Biochemist: The target is a bacterial HigB family toxin, from a type II toxin-antitoxin system, and the binder is a nanobody.

Target: MLYYLPMHILSKKALETFWLKHSVAKSPLEVWYRLVSTSRFDTFTDVKKTFNSADYFCPYTIFDVGGNNFRVITIIHYNRQKLYIREVFTHAEYNRWNKTHRRNKL

Starting nanobody: ELQLVESGGGLVQAGGSLTVSCAASGFTFSSYIMGWSRQAPGKERELVAYITRAGTTLYEDTVKGRFTISRDNAKNTLYLQMNSLKPEDTAMYYCARDENLNLSNLYWGQGTQVTVSG

Where is the site?

Structural biologist: It spans the target's helical residues from P28 to T38 and K48 to T50, the loop at F51 to S53, and a strand and loop from D64 to N68. Numbering is sequential along each chain, not by antibody convention. Structures and outcomes are computed, not measured: each effect reflects how a model rates its predicted interface.

Biochemist: In the binder's CDR3, L103 rests against target S27. What does L103→A do?

Structural biologist: Predicted affinity falls. The candidate has no reliable pose, but alanine probably offers too little surface for packing.

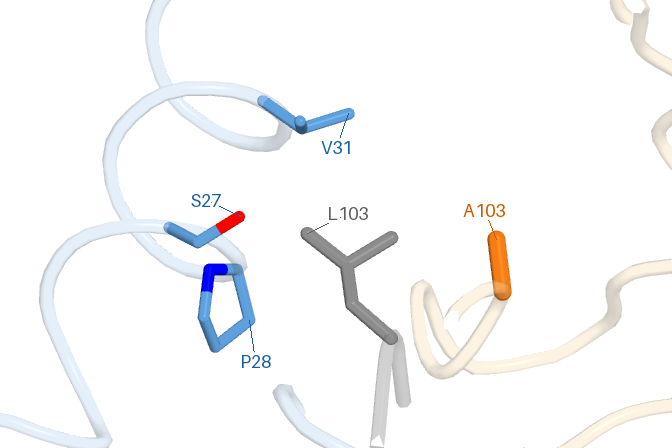
L103→A near target S27, P28 and V31, with the old side chain gray, the new one orange and target residues blue. Throughout, dashed lines are the polar contacts of just the one model drawn; the text goes by what most predictions agree on, which may be fewer bonds.

Biochemist: Binder N100 hydrogen-bonds to target S53, touches D64 and G67, and pairs backbones with G66 and G67. What about N100→V?

Structural biologist: The modelled interface deteriorates. Valine's placement is uncertain, though losing a side-chain hydrogen bond in this polar patch could explain it.

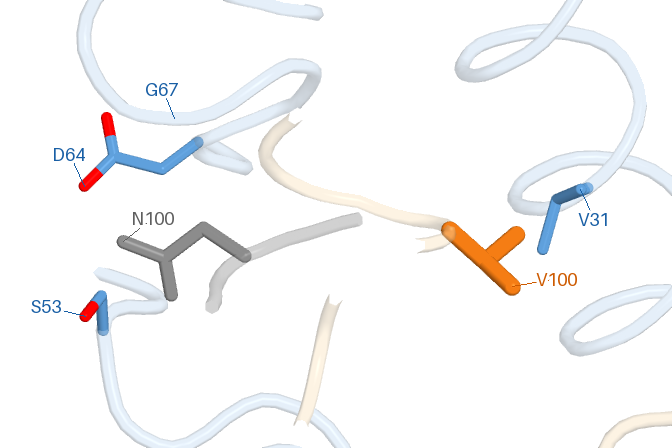
N100→V, overlaid on the earlier pose, near target S53, D64 and G67.

Biochemist: And N100→Y, at the same patch?

Structural biologist: It is also predicted to bind more weakly, with no dependable pose. Tyrosine can hydrogen-bond, but its rigid ring may fit poorly.

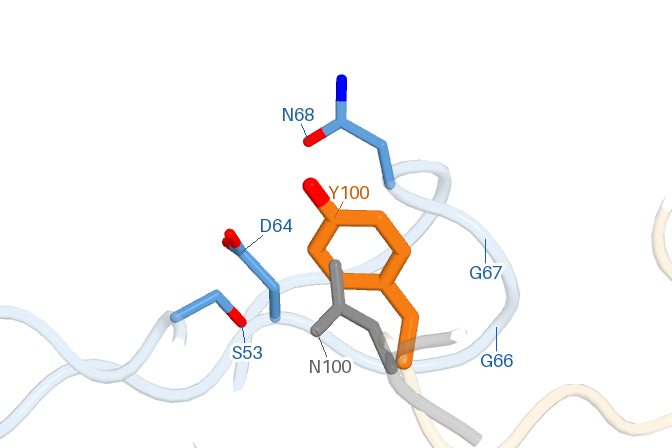
N100→Y near target S53, D64 and N68.

Biochemist: Binder N102 lies against target G66 and G67. How does N100→K + N102→D fare?

Structural biologist: The modelled interface improves, and this becomes the baseline. K100 keeps the backbone bonds, touches target S53, forms a salt bridge with D64 and hydrogen-bonds to N68. D102 stays against the glycines. A flexible, positive side chain plausibly suits this patch, although neither replacement can be credited alone.

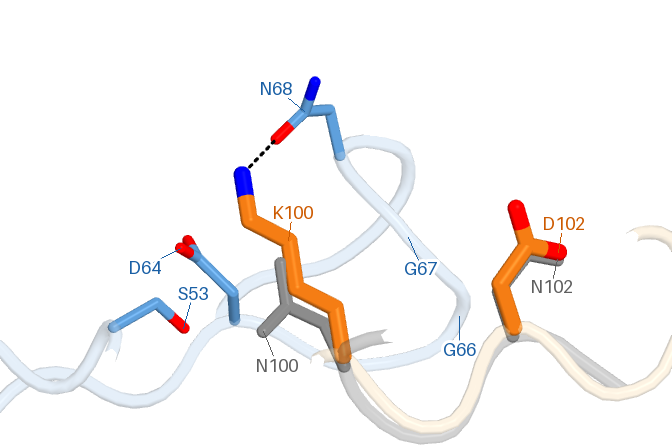
N100→K + N102→D near target D64, G66, G67 and N68.

Biochemist: In CDR2, the backbone of Y59 hydrogen-bonds to target R34. What follows from Y59→A?

Structural biologist: Predicted affinity falls sharply, and the pose is uncertain. Alanine could make the same backbone bond, so that contact doesn't explain the loss. Perhaps the ring supports the binder's local shape.

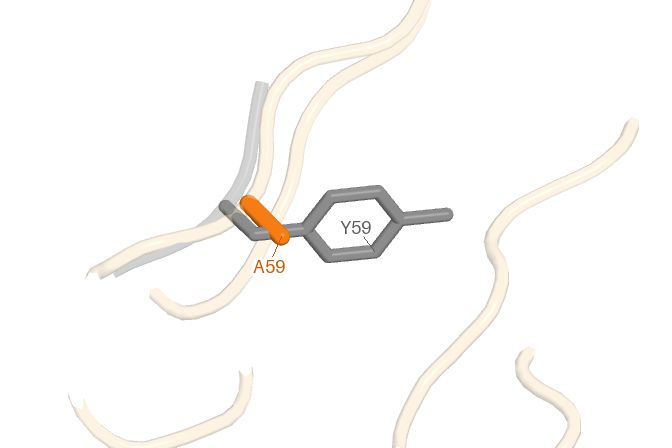
Y59→A, with no target residue close enough to be drawn.

Biochemist: Binder A54 only grazes target K49 and T50. What about A54→D?

Structural biologist: The candidate is predicted to bind far more weakly and cannot be placed reliably. Despite the nearby lysine, a carboxylate here may lose water without gaining a well-positioned partner.

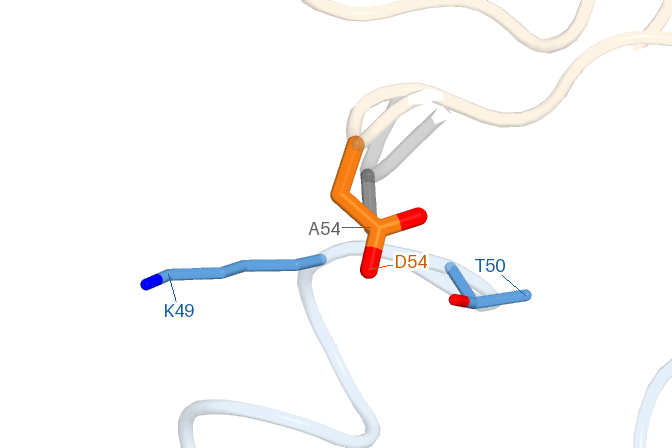
A54→D, overlaid on the earlier pose, near target K49 and T50.

Biochemist: Binder T52 contacts target L35 and T50, while binder L58 contacts R34 and L35. What does T52→M + L58→E do?

Structural biologist: The modelled interface deteriorates badly, leaving no trustworthy pose. Methionine may crowd the site, or glutamate may suit the nonpolar L35 poorly; their effects cannot be separated.

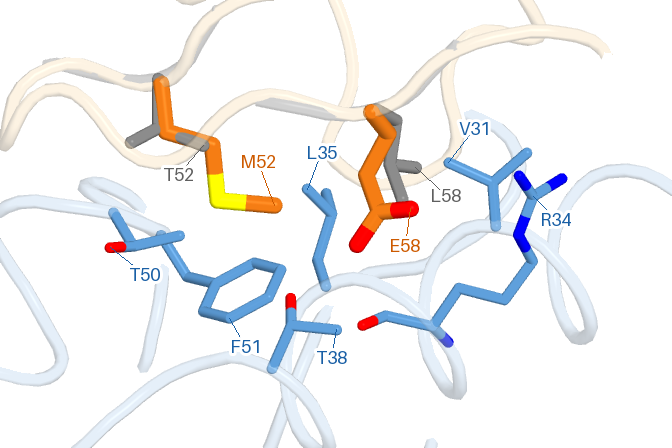
T52→M + L58→E, overlaid on the earlier pose, near target R34, L35 and T50.

Biochemist: In the baseline's CDR1, I33 just brushes target T50. And I33→N?

Structural biologist: Predicted affinity rises, so N33 joins the baseline. It hydrogen-bonds to the backbone of target T50, probably turning a marginal contact into a specific one. Binder Y50 also shifts its packing from target V31 to L35.

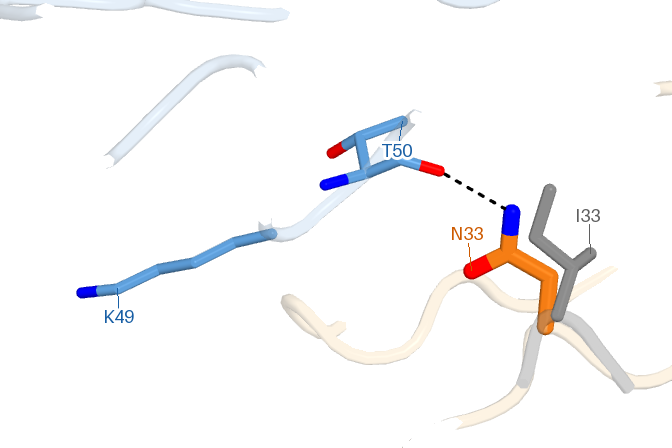
I33→N near target K49 and T50.

Biochemist: Binder L101 nestles against target V31, W32 and V65, and pairs backbones with G66. What happens with L101→G?

Structural biologist: There is a large fall in predicted affinity. No clear pose emerges, but glycine presumably gives up the hydrophobic packing and loosens the loop.

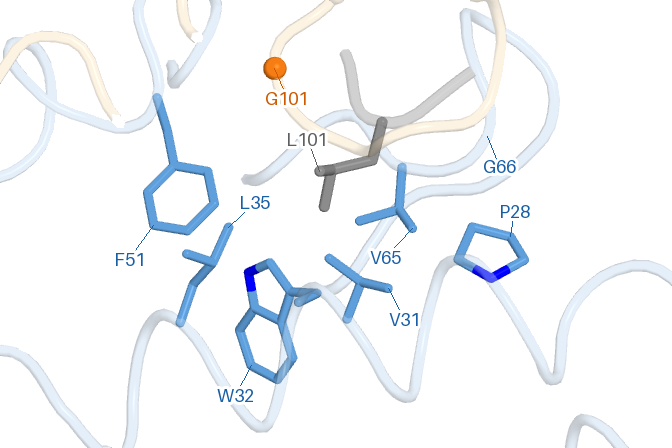
L101→G, overlaid on the earlier pose, near target V31, W32 and V65.

Biochemist: Take that leucine together with D102, which lies on target G66 and G67. What about L101→M + D102→L?

Structural biologist: Much weaker binding is predicted, and the new contacts are uncertain. Methionine may fit less well than branched leucine, or position 102 may need a polar side chain.

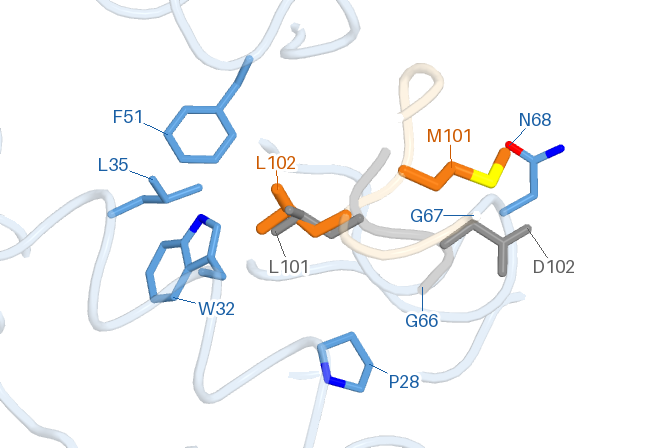
L101→M + D102→L, overlaid on the earlier pose, near target W32, G66 and G67.

Biochemist: Back at binder A54, scarcely reaching target K49 and T50, what does A54→V do?

Structural biologist: This candidate is predicted to bind more tightly and becomes the baseline. V54 packs against target K49. Lysine has a long hydrocarbon stem, which may explain why a little nonpolar bulk helps where aspartate does not.

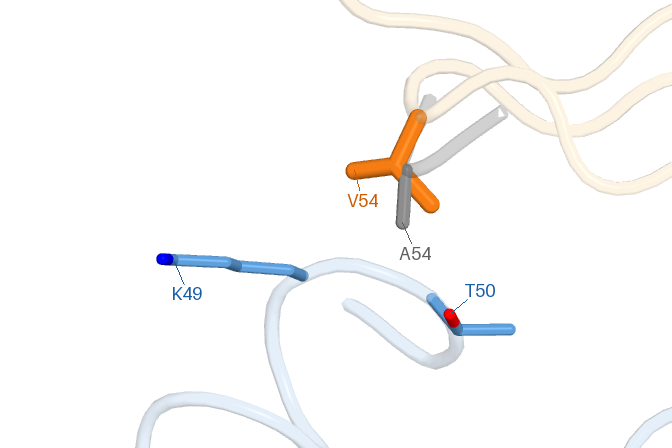
A54→V near target K49 and T50.

Biochemist: Binder Y59 retains its backbone bond to target R34, and L101 now contacts target W32, V65 and G66. How about Y59→I + L101→N?

Structural biologist: The modelled interface deteriorates severely, with no settled pose. A polar amide probably suits the hydrophobic patch poorly, though losing the tyrosine could also contribute.

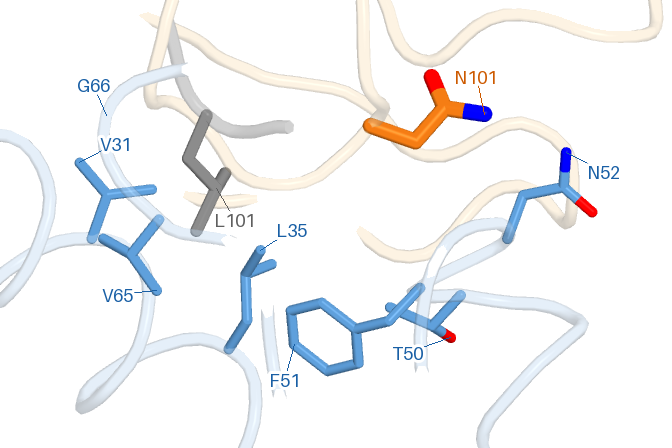
L101→N, overlaid on the earlier pose, near target V31, V65 and G66.

Biochemist: Binder Y50 leans on target L35. What does Y50→L give?

Structural biologist: Predicted affinity falls steeply. Leucine's position is unclear, but hydrophobicity alone seems insufficient; the ring's reach or shape may matter.

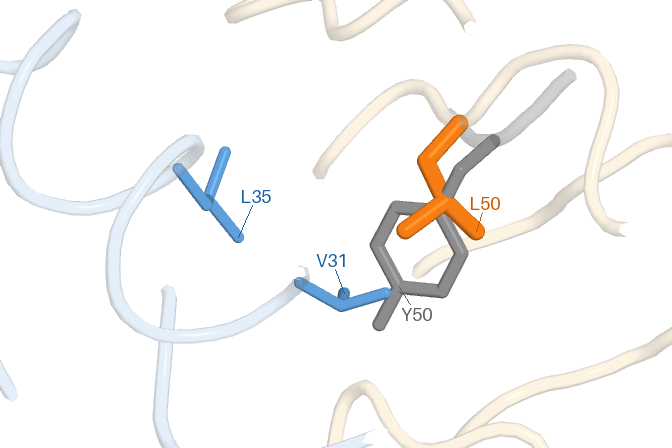
Y50→L near target V31 and L35.

Biochemist: Binder K100 touches target S53, D64 and G67 and hydrogen-bonds to N68, while L101 sits against target W32 and V65. What about K100→M + L101→M?

Structural biologist: The pair is predicted to bind much more weakly. The backbone bonds persist, and M101 even adds contacts with target P28, V31 and L35, but M100 loses the bond to N68. Losing lysine's charged tip or leucine's shape may outweigh the extra packing.

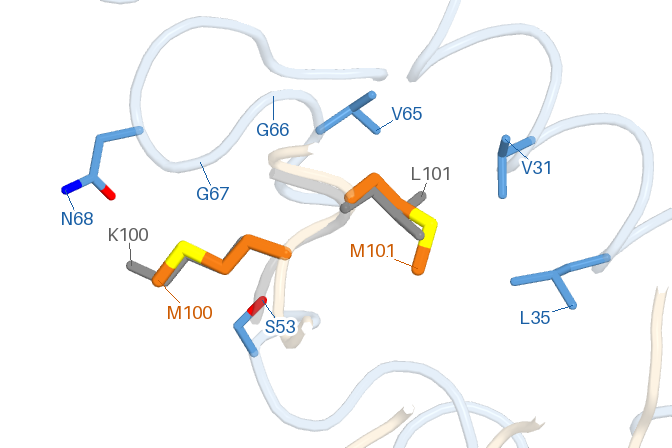
K100→M + L101→M near target V31, S53, V65 and N68.

Biochemist: Binder N33 hydrogen-bonds to the backbone of target T50. And N33→D?

Structural biologist: The modelled interface deteriorates greatly. D33 hardly meets T50, and binder R53 loses its bond to the backbone of target K49. Aspartate resembles asparagine in shape but lacks its hydrogen-bond donor, which this position probably needs.

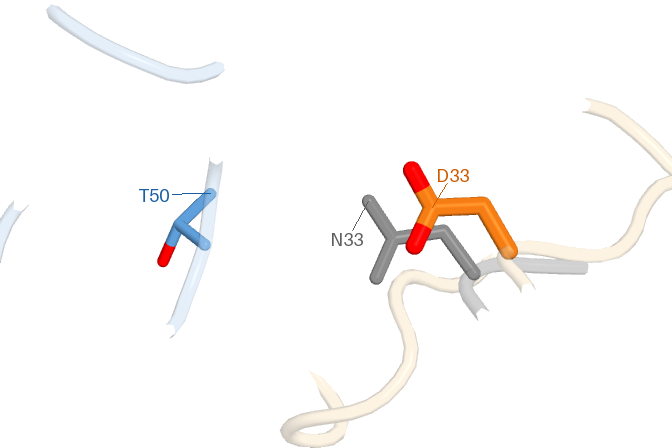
N33→D near target T50.

Biochemist: Binder T56 skims target L35, T38 and S39, and L103 now rests on target V31. What does T56→Q + L103→T do?

Structural biologist: Predicted affinity falls. Yet Q56 packs against target L35 and hydrogen-bonds to its backbone, T38 and S39, while T103 keeps the V31 contact and bonds to S27. These contacts don't explain the decline; perhaps the new bonds fail to repay the cost of shedding water.

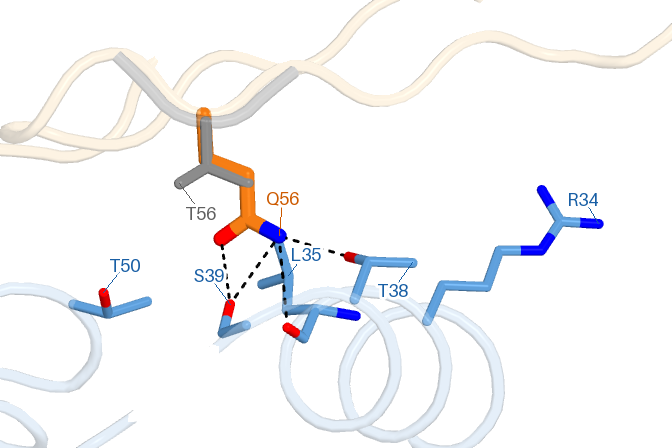
T56→Q near target L35, T38 and S39.

Biochemist: Which design comes out best?

Structural biologist: The one carrying I33→N + A54→V + N100→K + N102→D. It is predicted to bind far more tightly than the start, with moderate confidence in the modelled interface.

Its sequence: ELQLVESGGGLVQAGGSLTVSCAASGFTFSSYNMGWSRQAPGKERELVAYITRVGTTLYEDTVKGRFTISRDNAKNTLYLQMNSLKPEDTAMYYCARDEKLDLSNLYWGQGTQVTVSG

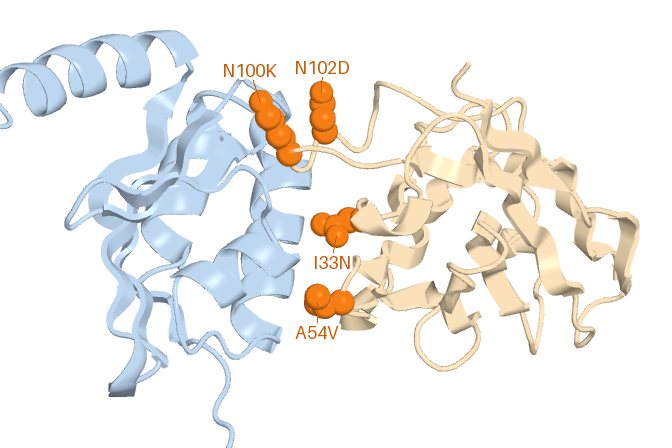
The final complex, with the target pale blue, the binder pale orange and side chains that differ from the start as orange spheres.

Biochemist: What does this target want from a binder?

Structural biologist: The predictions favor a CDR3 that pairs backbones with target G66 and G67. Lysine at binder position 100 reaches target D64 and N68, accompanied by aspartate at 102, although the salt bridge is absent from the final model. Leucines at 101 and 103 cover target W32, V65 and V31.

Elsewhere, they favor a neutral hydrogen-bond donor at binder position 33 for the backbone of target T50, and a small hydrophobic side chain at 54 against target K49. Binder Y50 and L58 cover target L35, while binder R53 and Y59 bond to target K49 and R34, respectively.

They disfavor aspartate at binder positions 33 or 54, valine or tyrosine at 100, shrinking either CDR3 leucine, and giving up the tyrosines at 50 or 59. Extra contacts alone do not ensure higher predicted affinity.